Reading a Binder Surface: Edits Against a DUF2947 Domain

The target is a DUF2947 domain-containing protein from Comamonadaceae, and the binder is a 92-residue minibinder.

Target sequence: MSLKDFPLAWRWTDEKYTPIPLDVLLRIEPLEFALSDALFEQSLAFNGTDGLNQSLFSIKCLETSDIDPIHATNWLLTCHDDKETRIFLSWGPRTAISTTWGIFAHYWDSFCYPASDDLTVWSESLDWVFAYQHRELMQFGKRQKLDSP
Starting binder sequence: SEARKIFRKFAKPFGENMDELEEKIEEVLEEEEEEGGESSDEEIEEELAEVAVEQFRKLLEELADDDDFDPHFAAGYVGGLERRVARLFRRR

Predicted complex (target, then binder):
Amino acid sequence: MSLKDFPLAWRWTDEKYTPIPLDVLLRIEPLEFALSDALFEQSLAFNGTDGLNQSLFSIKCLETSDIDPIHATNWLLTCHDDKETRIFLSWGPRTAISTTWGIFAHYWDSFCYPASDDLTVWSESLDWVFAYQHRELMQFGKRQKLDSP
Amino acid sequence: SEARKIFRKFAKPFGENMDELEEKIEEVLEEEEEEGGESSDEEIEEELAEVAVEQFRKLLEELADDDDFDPHFAAGYVGGLERRVARLFRRR
Repeated sequence: MSLKDFPLAWRWTDEKYTPIPLDVLLRIEPLEFALSDALFEQSLAFNGTDGLNQSLFSIKCLETSDIDPIHATNWLLTCHDDKETRIFLSWGPRTAISTTWGIFAHYWDSFCYPASDDLTVWSESLDWVFAYQHRELMQFGKRQKLDSP
Repeated sequence: SEARKIFRKFAKPFGENMDELEEKIEEVLEEEEEEGGESSDEEIEEELAEVAVEQFRKLLEELADDDDFDPHFAAGYVGGLERRVARLFRRR
């Protein structure tokens, strides 16, 4: 999908907001609606009644309501330090992108808007999931090991 | 950014409205379950749409007179609605 057709592209391209440099925008891939819908359905499995599903994940949290953006960037990179990990981002059934963890961590405040966003981010390996809640809470969940009998 | 400050100004009333919406969606689905699933999926979807439209109207009445109102709040609300309805209705 072309960036101009992506419903949330205004966040990164409109001068009224915080535009992202062109060389970074070229590394953000808006996904077609059929794939976006499939990713959204997949994301529903990660969520419980109050954010990420605590039976599936060991969860770390960060409140971001008045945070210095660099502090959240550093926290994200502490959670997962491989900036080249390929990730999916899903805001809803028609709004998904693919990019790298490093781009997300550096520009998180252009992907995570207070009030409007419930965003799910995960790696292709499915060994962790990140969620941004519209109440300005970040959650990073590593998949729990289950005890085997 | 200036846009983020504007969005944050409305974060509390926006979030409270979305929480009310979620409670109303849950009430509709609980009532359907208690009644033994007498309503069709189409009837349930229509009732949920009516709840969502009324809740959105309340938000606009609260916020639309504010000079800082940004039309992208409406897009955010619609996105949040789609996610919450899908979580409660599409999951088994």

Every structure and every binding outcome here is computed, not measured, so read each one as a prediction.

1. Give me a call on R84D, in the binder's third helix: keep, cut, or indifferent? Cut; predicted binding worsens, and the starting design remains the current lead. Arg84 forms a salt bridge with the target's Asp118 and a hydrogen bond to its His134. The model can't place Asp84 with any confidence, so its new contacts can't be read. A likely reason for the loss is charge: an acid replaces a base beside an acidic target residue.

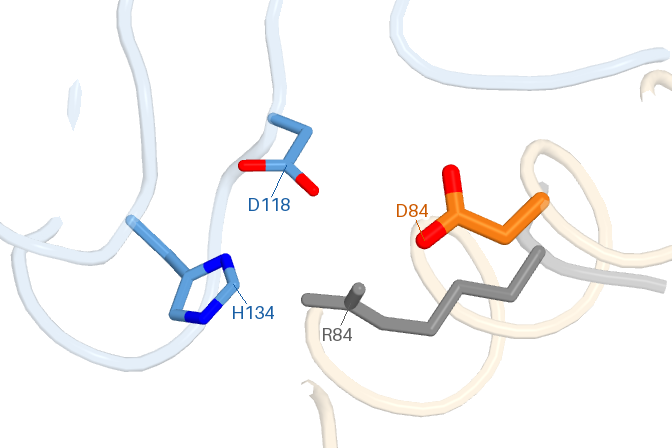
Close-up of R84D, with the old side chain in gray, the new one in orange and the target's Asp118 and His134 in blue. Each close-up shows one of several predicted models, with close polar atoms joined by dashes; some don't hold up in repeat predictions, and the text doesn't count them.

2. Could A3G in helix 1, together with R91L in helix 3, give the binder a tighter hold on the target? Yes, a tighter hold is predicted, and this pair becomes the current lead. Ala3 rests against the target's Tyr17; Gly3 instead pairs backbone to backbone with Lys16. Residue 91 has no steady target contact before or after. Elsewhere, the binder's Ser1 and Arg4 now touch Thr18, and its Asp19 forms a salt bridge with Arg135. The edits come together, so neither earns the credit alone.

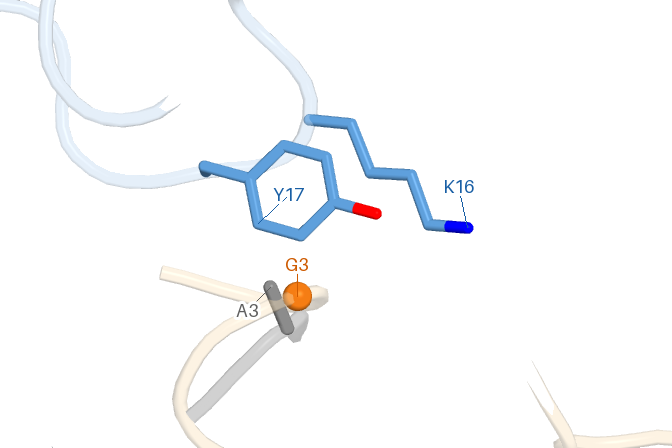
Close-up of A3G with the target's Lys16 and Tyr17.

3. Before I put F7R on the order sheet, tell me: does it hurt binding to the target? No, it's predicted to be essentially neutral, and the lead stays put. Phe7, in helix 1, sits against the target's Trp10 and Tyr113. Arg7 gives up Trp10 but keeps Tyr113, touches Pro114 and forms a salt bridge with Asp109. Meanwhile the binder's Arg4 and Ser1 lose their contacts with Thr18. Perhaps the new charge pairing roughly offsets the lost aromatic contact.

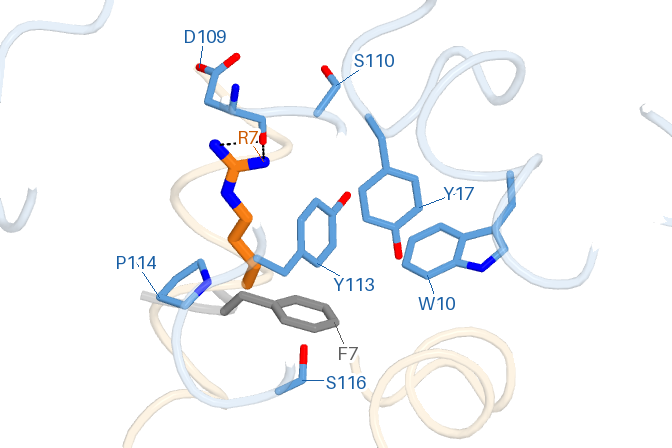
Close-up of F7R with the target's Trp10, Tyr17, Asp109, Ser110, Tyr113, Pro114 and Ser116.

4. Comment on whether R87P, in helix 3, favours or disfavours binding to the target. It disfavours binding, by prediction, and the lead is unchanged. Arg87 lies along the target's Leu44, and its side chain hydrogen-bonds to the backbone of Gly48. The placement of Pro87 is too uncertain to interpret. Proline has no long polar side chain to replace that hydrogen bond, and it generally fits poorly within a helix; either could contribute.

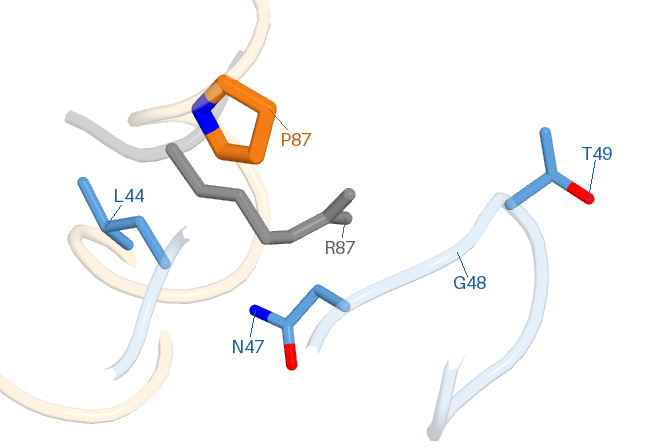
Close-up of R87P with the target's Leu44, Asn47, Gly48 and Thr49.

5. Give me a call on D19L, in helix 1: keep, cut, or indifferent? Indifferent; predicted binding is flat, so the edit isn't carried forward. Asp19 forms a salt bridge with the target's Arg135, while Leu19 finds no steady partner. The binder's His72 also loses a hydrogen bond to Tyr17, but its Arg83 gains hydrogen bonds to Thr120 and to the backbone of Ser90. The Asp19 salt bridge seems to be worth little here.

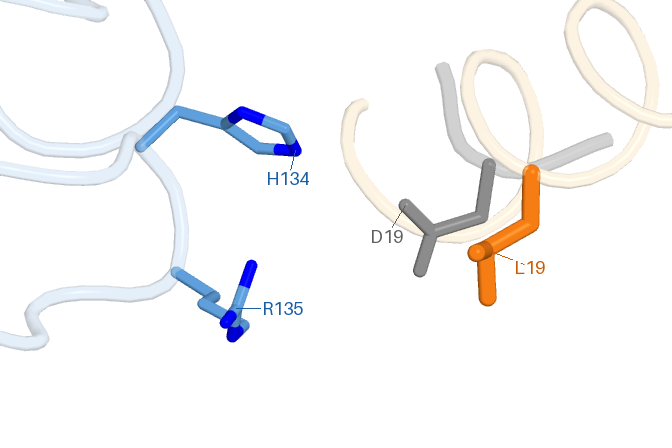
Close-up of D19L with the target's His134 and Arg135.

6. Could R83E and R87E, both in helix 3, give the binder a tighter hold on the target? No, a much looser hold is predicted, and the lead stands. Arg83 touches the target's Phe40, Trp91 and Gly92, and its side chain hydrogen-bonds to the backbone of Trp91, Ser116 and Asp118. Arg87 covers Leu44 and reaches the backbone of Gly48. Neither glutamate has a reliable modelled position. Putting negative charge near Asp118 probably hurts, but the two edits can't be separated.

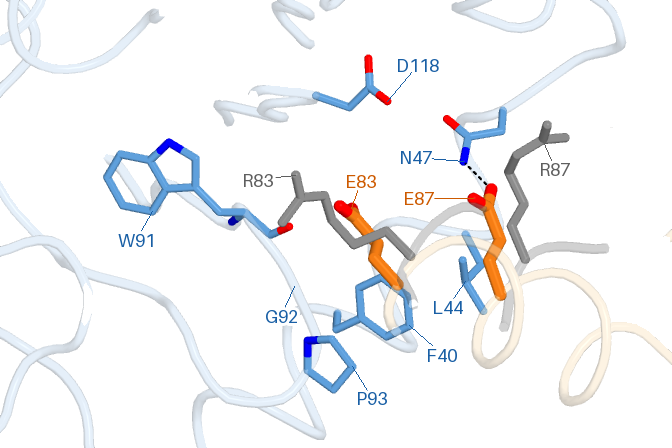
Close-up of R83E and R87E with the target's Phe40, Leu44, Asn47, Trp91, Gly92, Pro93 and Asp118.

7. Before I put Y77R on the order sheet, tell me: does it hurt binding to the target? Yes, binding is predicted to suffer, and the lead keeps Tyr77. This helix 3 residue has only a light contact with the target's Ser116, and the model is unsure where Arg77 goes. So slight a contact doesn't explain the loss.

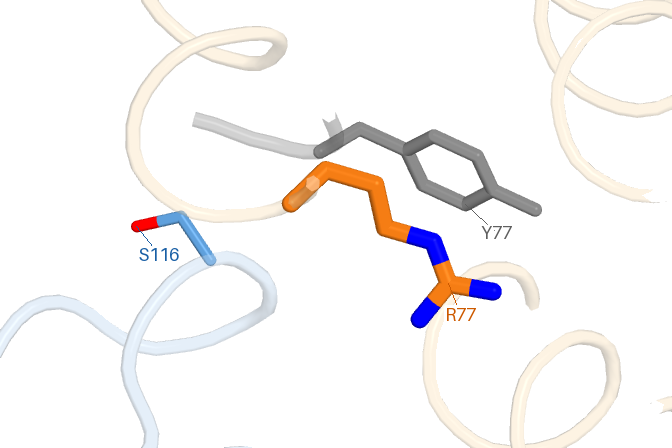
Close-up of Y77R with the target's Ser116.

8. Comment on whether G3T and R8A, both in helix 1, favour or disfavour binding to the target. Together they do neither, by prediction, and the lead holds. Gly3 pairs its backbone with that of the target's Lys16, whereas Thr3 leans on Tyr113. Arg8 has a salt bridge with Glu136; Ala8 merely grazes Pro114. The binder's Ser1 and Arg4 lose Thr18, while its Arg83 gains hydrogen bonds to Ser43 and to the backbone of Ser90. Gains elsewhere may cover the lost salt bridge.

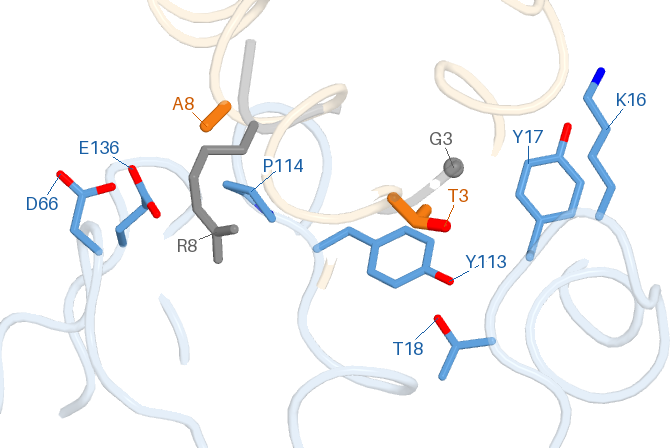
Close-up of R8A and G3T with the target's Lys16, Tyr17, Thr18, Asp66, Tyr113, Pro114 and Glu136.

9. Give me a call on S1N, at the binder's leading end, with G3I in helix 1: keep, cut, or indifferent? Cut; predicted binding worsens, and the lead is retained. Ser1 touches the target's Thr18, and its side chain hydrogen-bonds to the backbone of Tyr17. Gly3 has its backbone pairing with Lys16. Neither replacement is placed dependably. Added bulk at either position may disturb this close approach, but the pair doesn't show which edit matters.

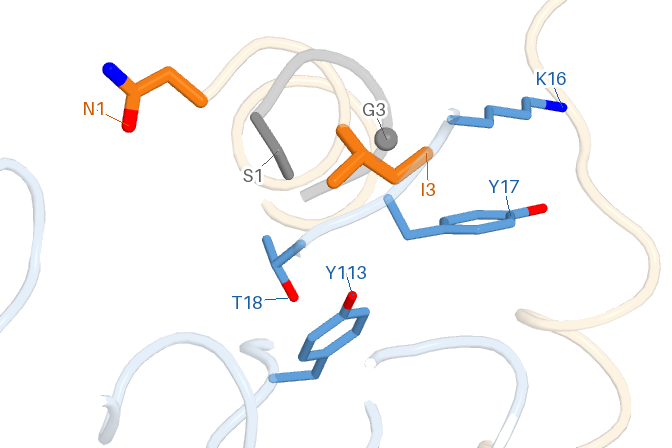
Close-up of S1N and G3I with the target's Lys16, Tyr17, Thr18 and Tyr113.

10. Could G3F in helix 1, combined with R84K in helix 3, give the binder a tighter hold on the target? No, the hold is predicted to be far looser, so the lead carries on. Gly3 pairs with the target's Lys16 through backbone; Arg84 has its salt bridge with Asp118 and hydrogen bond to His134. Both new side chains lack a trustworthy position. Lysine keeps the positive charge, so charge alone doesn't account for the drop. The large Phe3 is a plausible culprit, though unproven.

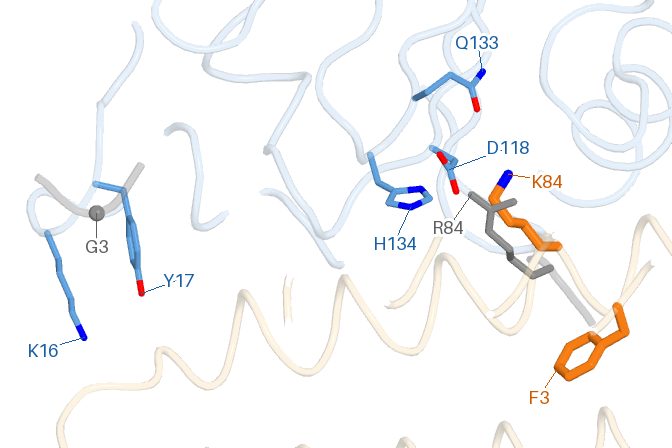
Close-up of R84K and G3F with the target's Lys16, Tyr17, Asp118, Gln133 and His134.

11. Before I put I6R on the order sheet, tell me: does it hurt binding to the target? No, it's predicted to help, and Arg6 joins the current lead. In helix 1, Ile6 only brushes the target's Lys16, and Arg6 does little more, brushing Lys16 and Tyr17. The larger change is next door: the binder's Ser1 leaves Thr18 and hydrogen-bonds to Asp109 through both backbone and side chain. Gly3 loses its pairing with Lys16. The gain may come from that rearrangement rather than from Arg6 itself.

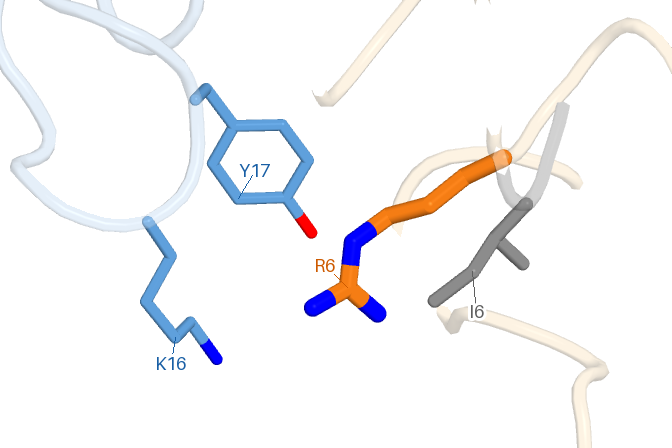
Close-up of I6R with the target's Lys16 and Tyr17.

12. Comment on whether V51I, in helix 2, favours or disfavours binding to the target. It favours binding, by prediction, and becomes part of the lead. Neither Val51 nor Ile51 has a steady target contact. Elsewhere, the binder's Arg4 gains contacts with Cys112 and Tyr113, while Phe7 loses Trp10 and Arg8 loses a salt bridge with Asp66. These mixed changes don't clearly explain the improvement.

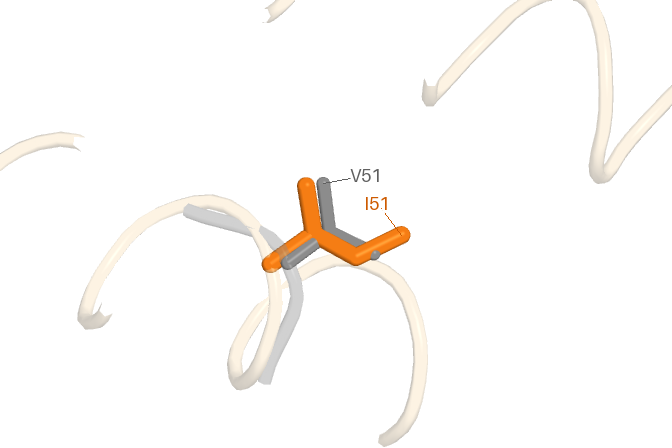
Close-up of V51I, with the old binder laid onto the new pose and no target residue close enough to be drawn.

13. Give me a call on E82R, in helix 3: keep, cut, or indifferent? Cut; predicted binding gets far worse, and the lead keeps Glu82. That glutamate touches the target's Pro93 and forms a salt bridge with Arg94. Arg82 still touches Pro93 but loses Arg94, and the binder's Arg90 loses its salt bridge with Asp37. The likely problem is like charge: an arginine now faces a region where the target already has one.

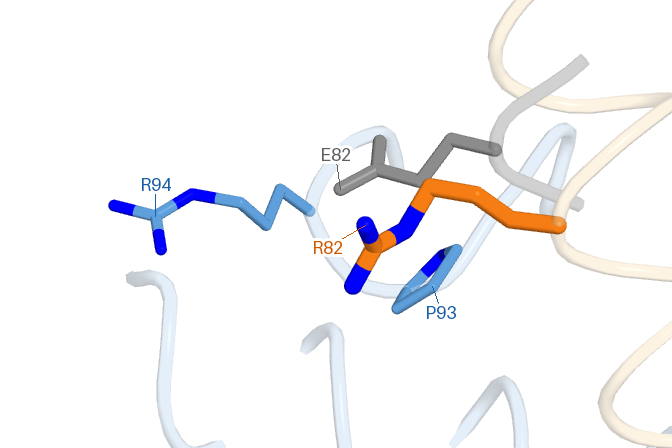
Close-up of E82R with the target's Pro93 and Arg94.

14. Could F7R, now made in a lead carrying Arg6 and Ile51, give the binder a tighter hold on the target? No, a far looser hold is predicted, so Phe7 remains. Phe7 touches the target's Tyr113 and Pro114. Arg7 keeps both and adds hydrogen bonds to Thr18 and the backbone of Asp109. However, the binder's Ser1 loses its contact with Asp109 and its backbone hydrogen bond there. Arg7 may be competing with Ser1 for the same target residue.

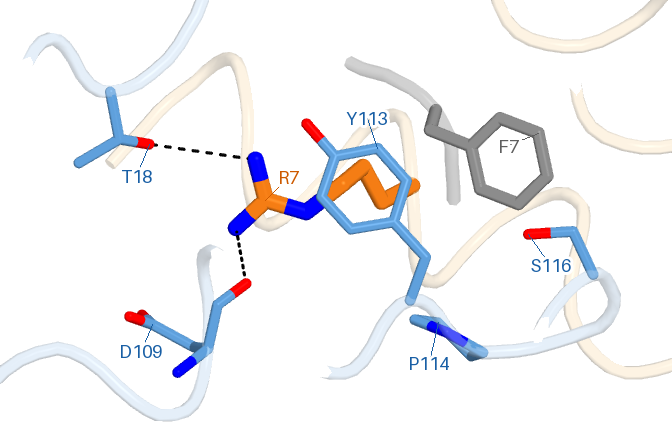
Close-up of F7R with the target's Thr18, Asp109, Tyr113, Pro114 and Ser116.

15. Before I put G76N on the order sheet, tell me: does it hurt binding to the target? No, it's predicted to help, and Asn76 enters the lead. Gly76, in helix 3, just grazes the target's Ser116. Asn76 forms a hydrogen bond with Arg11. Glycine has no side chain to offer, so the added polar group is a reasonable explanation.

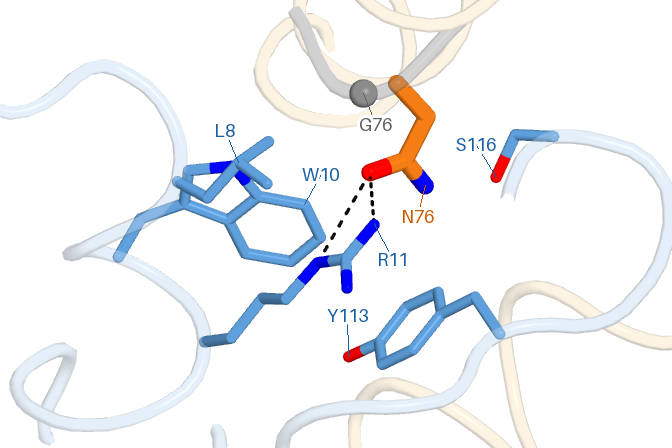
Close-up of G76N with the target's Leu8, Trp10, Arg11, Tyr113 and Ser116.

16. Comment on whether F7R, this time alongside Asn76, favours or disfavours binding to the target. It disfavours binding, by prediction, and the lead is untouched. Arg7 again keeps the contacts with the target's Tyr113 and Pro114 and hydrogen-bonds to the backbone of Asp109. Again the binder's Ser1 gives up Asp109, this time entirely, and the whole pose shifts. Competition around Asp109 remains a plausible reading.

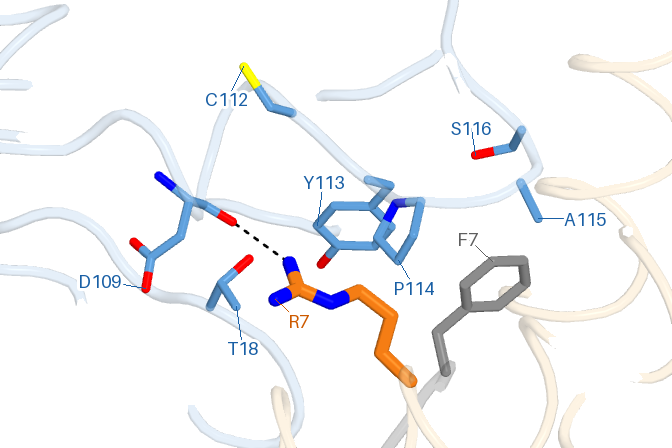
Close-up of F7R with the target's Thr18, Asp109, Cys112, Tyr113, Pro114, Ala115 and Ser116.

17. Give me a call on H72I, V78R and R87Q, all in helix 3: keep, cut, or indifferent? Keep; predicted binding improves, and all three edits enter the lead. His72 touches the target's Trp10, and Ile72 covers both Trp10 and Tyr17. Residue 78 has no steady target contact either way. Gln87 trades Leu44 and the backbone of Gly48 for Phe40. Added nonpolar contact at 72 may help, but nothing here separates the three edits.

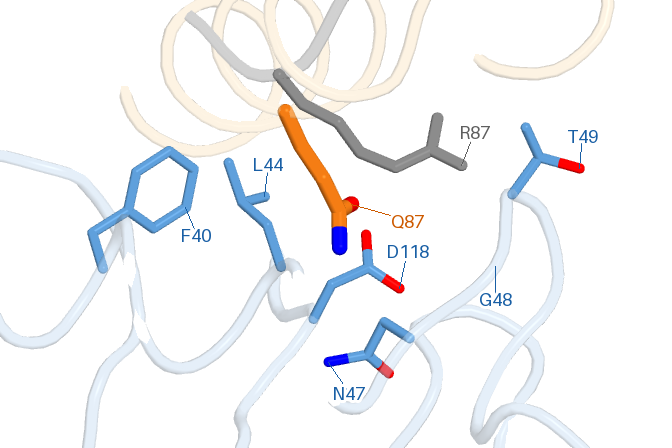
Close-up of R87Q with the target's Phe40, Leu44, Asn47, Gly48, Thr49 and Asp118.

That last variant is the overall best, and it's predicted to bind far better than the starting design. It carries A3G, I6R, V51I, H72I, G76N, V78R, R87Q and R91L.

Final binder sequence: SEGRKRFRKFAKPFGENMDELEEKIEEVLEEEEEEGGESSDEEIEEELAEIAVEQFRKLLEELADDDDFDPIFAANYRGGLERRVAQLFRLR

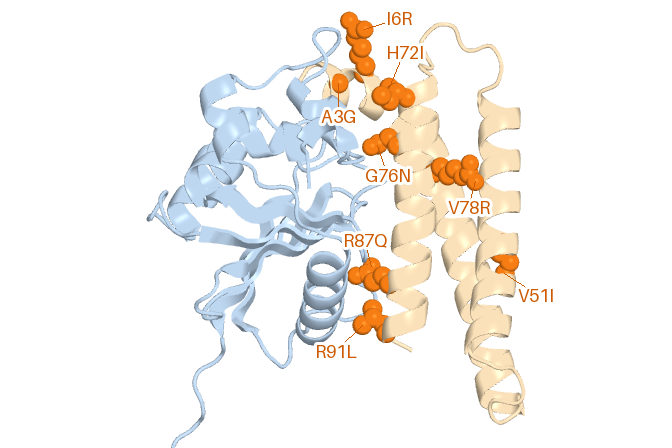
The whole final complex, with the target in pale blue, the binder in pale orange and the side chains that differ from the start as orange spheres.

So what does this target want from a binder? The predictions favor two helices with different jobs. On helix 1, keep an aromatic at 7 against the target's Tyr113 and Pro114: arginine there is neutral in an early lead but costly in both later ones. Keep position 3 small, with some doubt, since its larger replacements were only tried beside other edits. Arg4 meets Asp109, Tyr113 and Glu136 in the final model, but it's never tested directly.

On helix 3, position 82 wants an acid facing Arg94, and 76 wants a small polar side chain that can reach Arg11. Tyr77 is worth keeping, even though its contacts don't say why. Position 84 disfavours an acid; whether lysine could serve there is unresolved. A nonpolar side chain at 72 suits Trp10 and Tyr17, though its benefit isn't isolated. Position 87 tolerates glutamine in the final combination, but not proline in the earlier lead. Arg83 and Arg90 both make charged contacts with target acids in the final model; 83 is only tested together with 87, and 90 not at all.

Avoid placing acids near Asp118 or a base near Arg94. Don't assume every salt bridge matters, because losing the one at Asp19 is predicted to cost nothing. And don't judge an edit by its own contacts alone: I6R and V51I are both predicted to help while touching the target barely or not at all.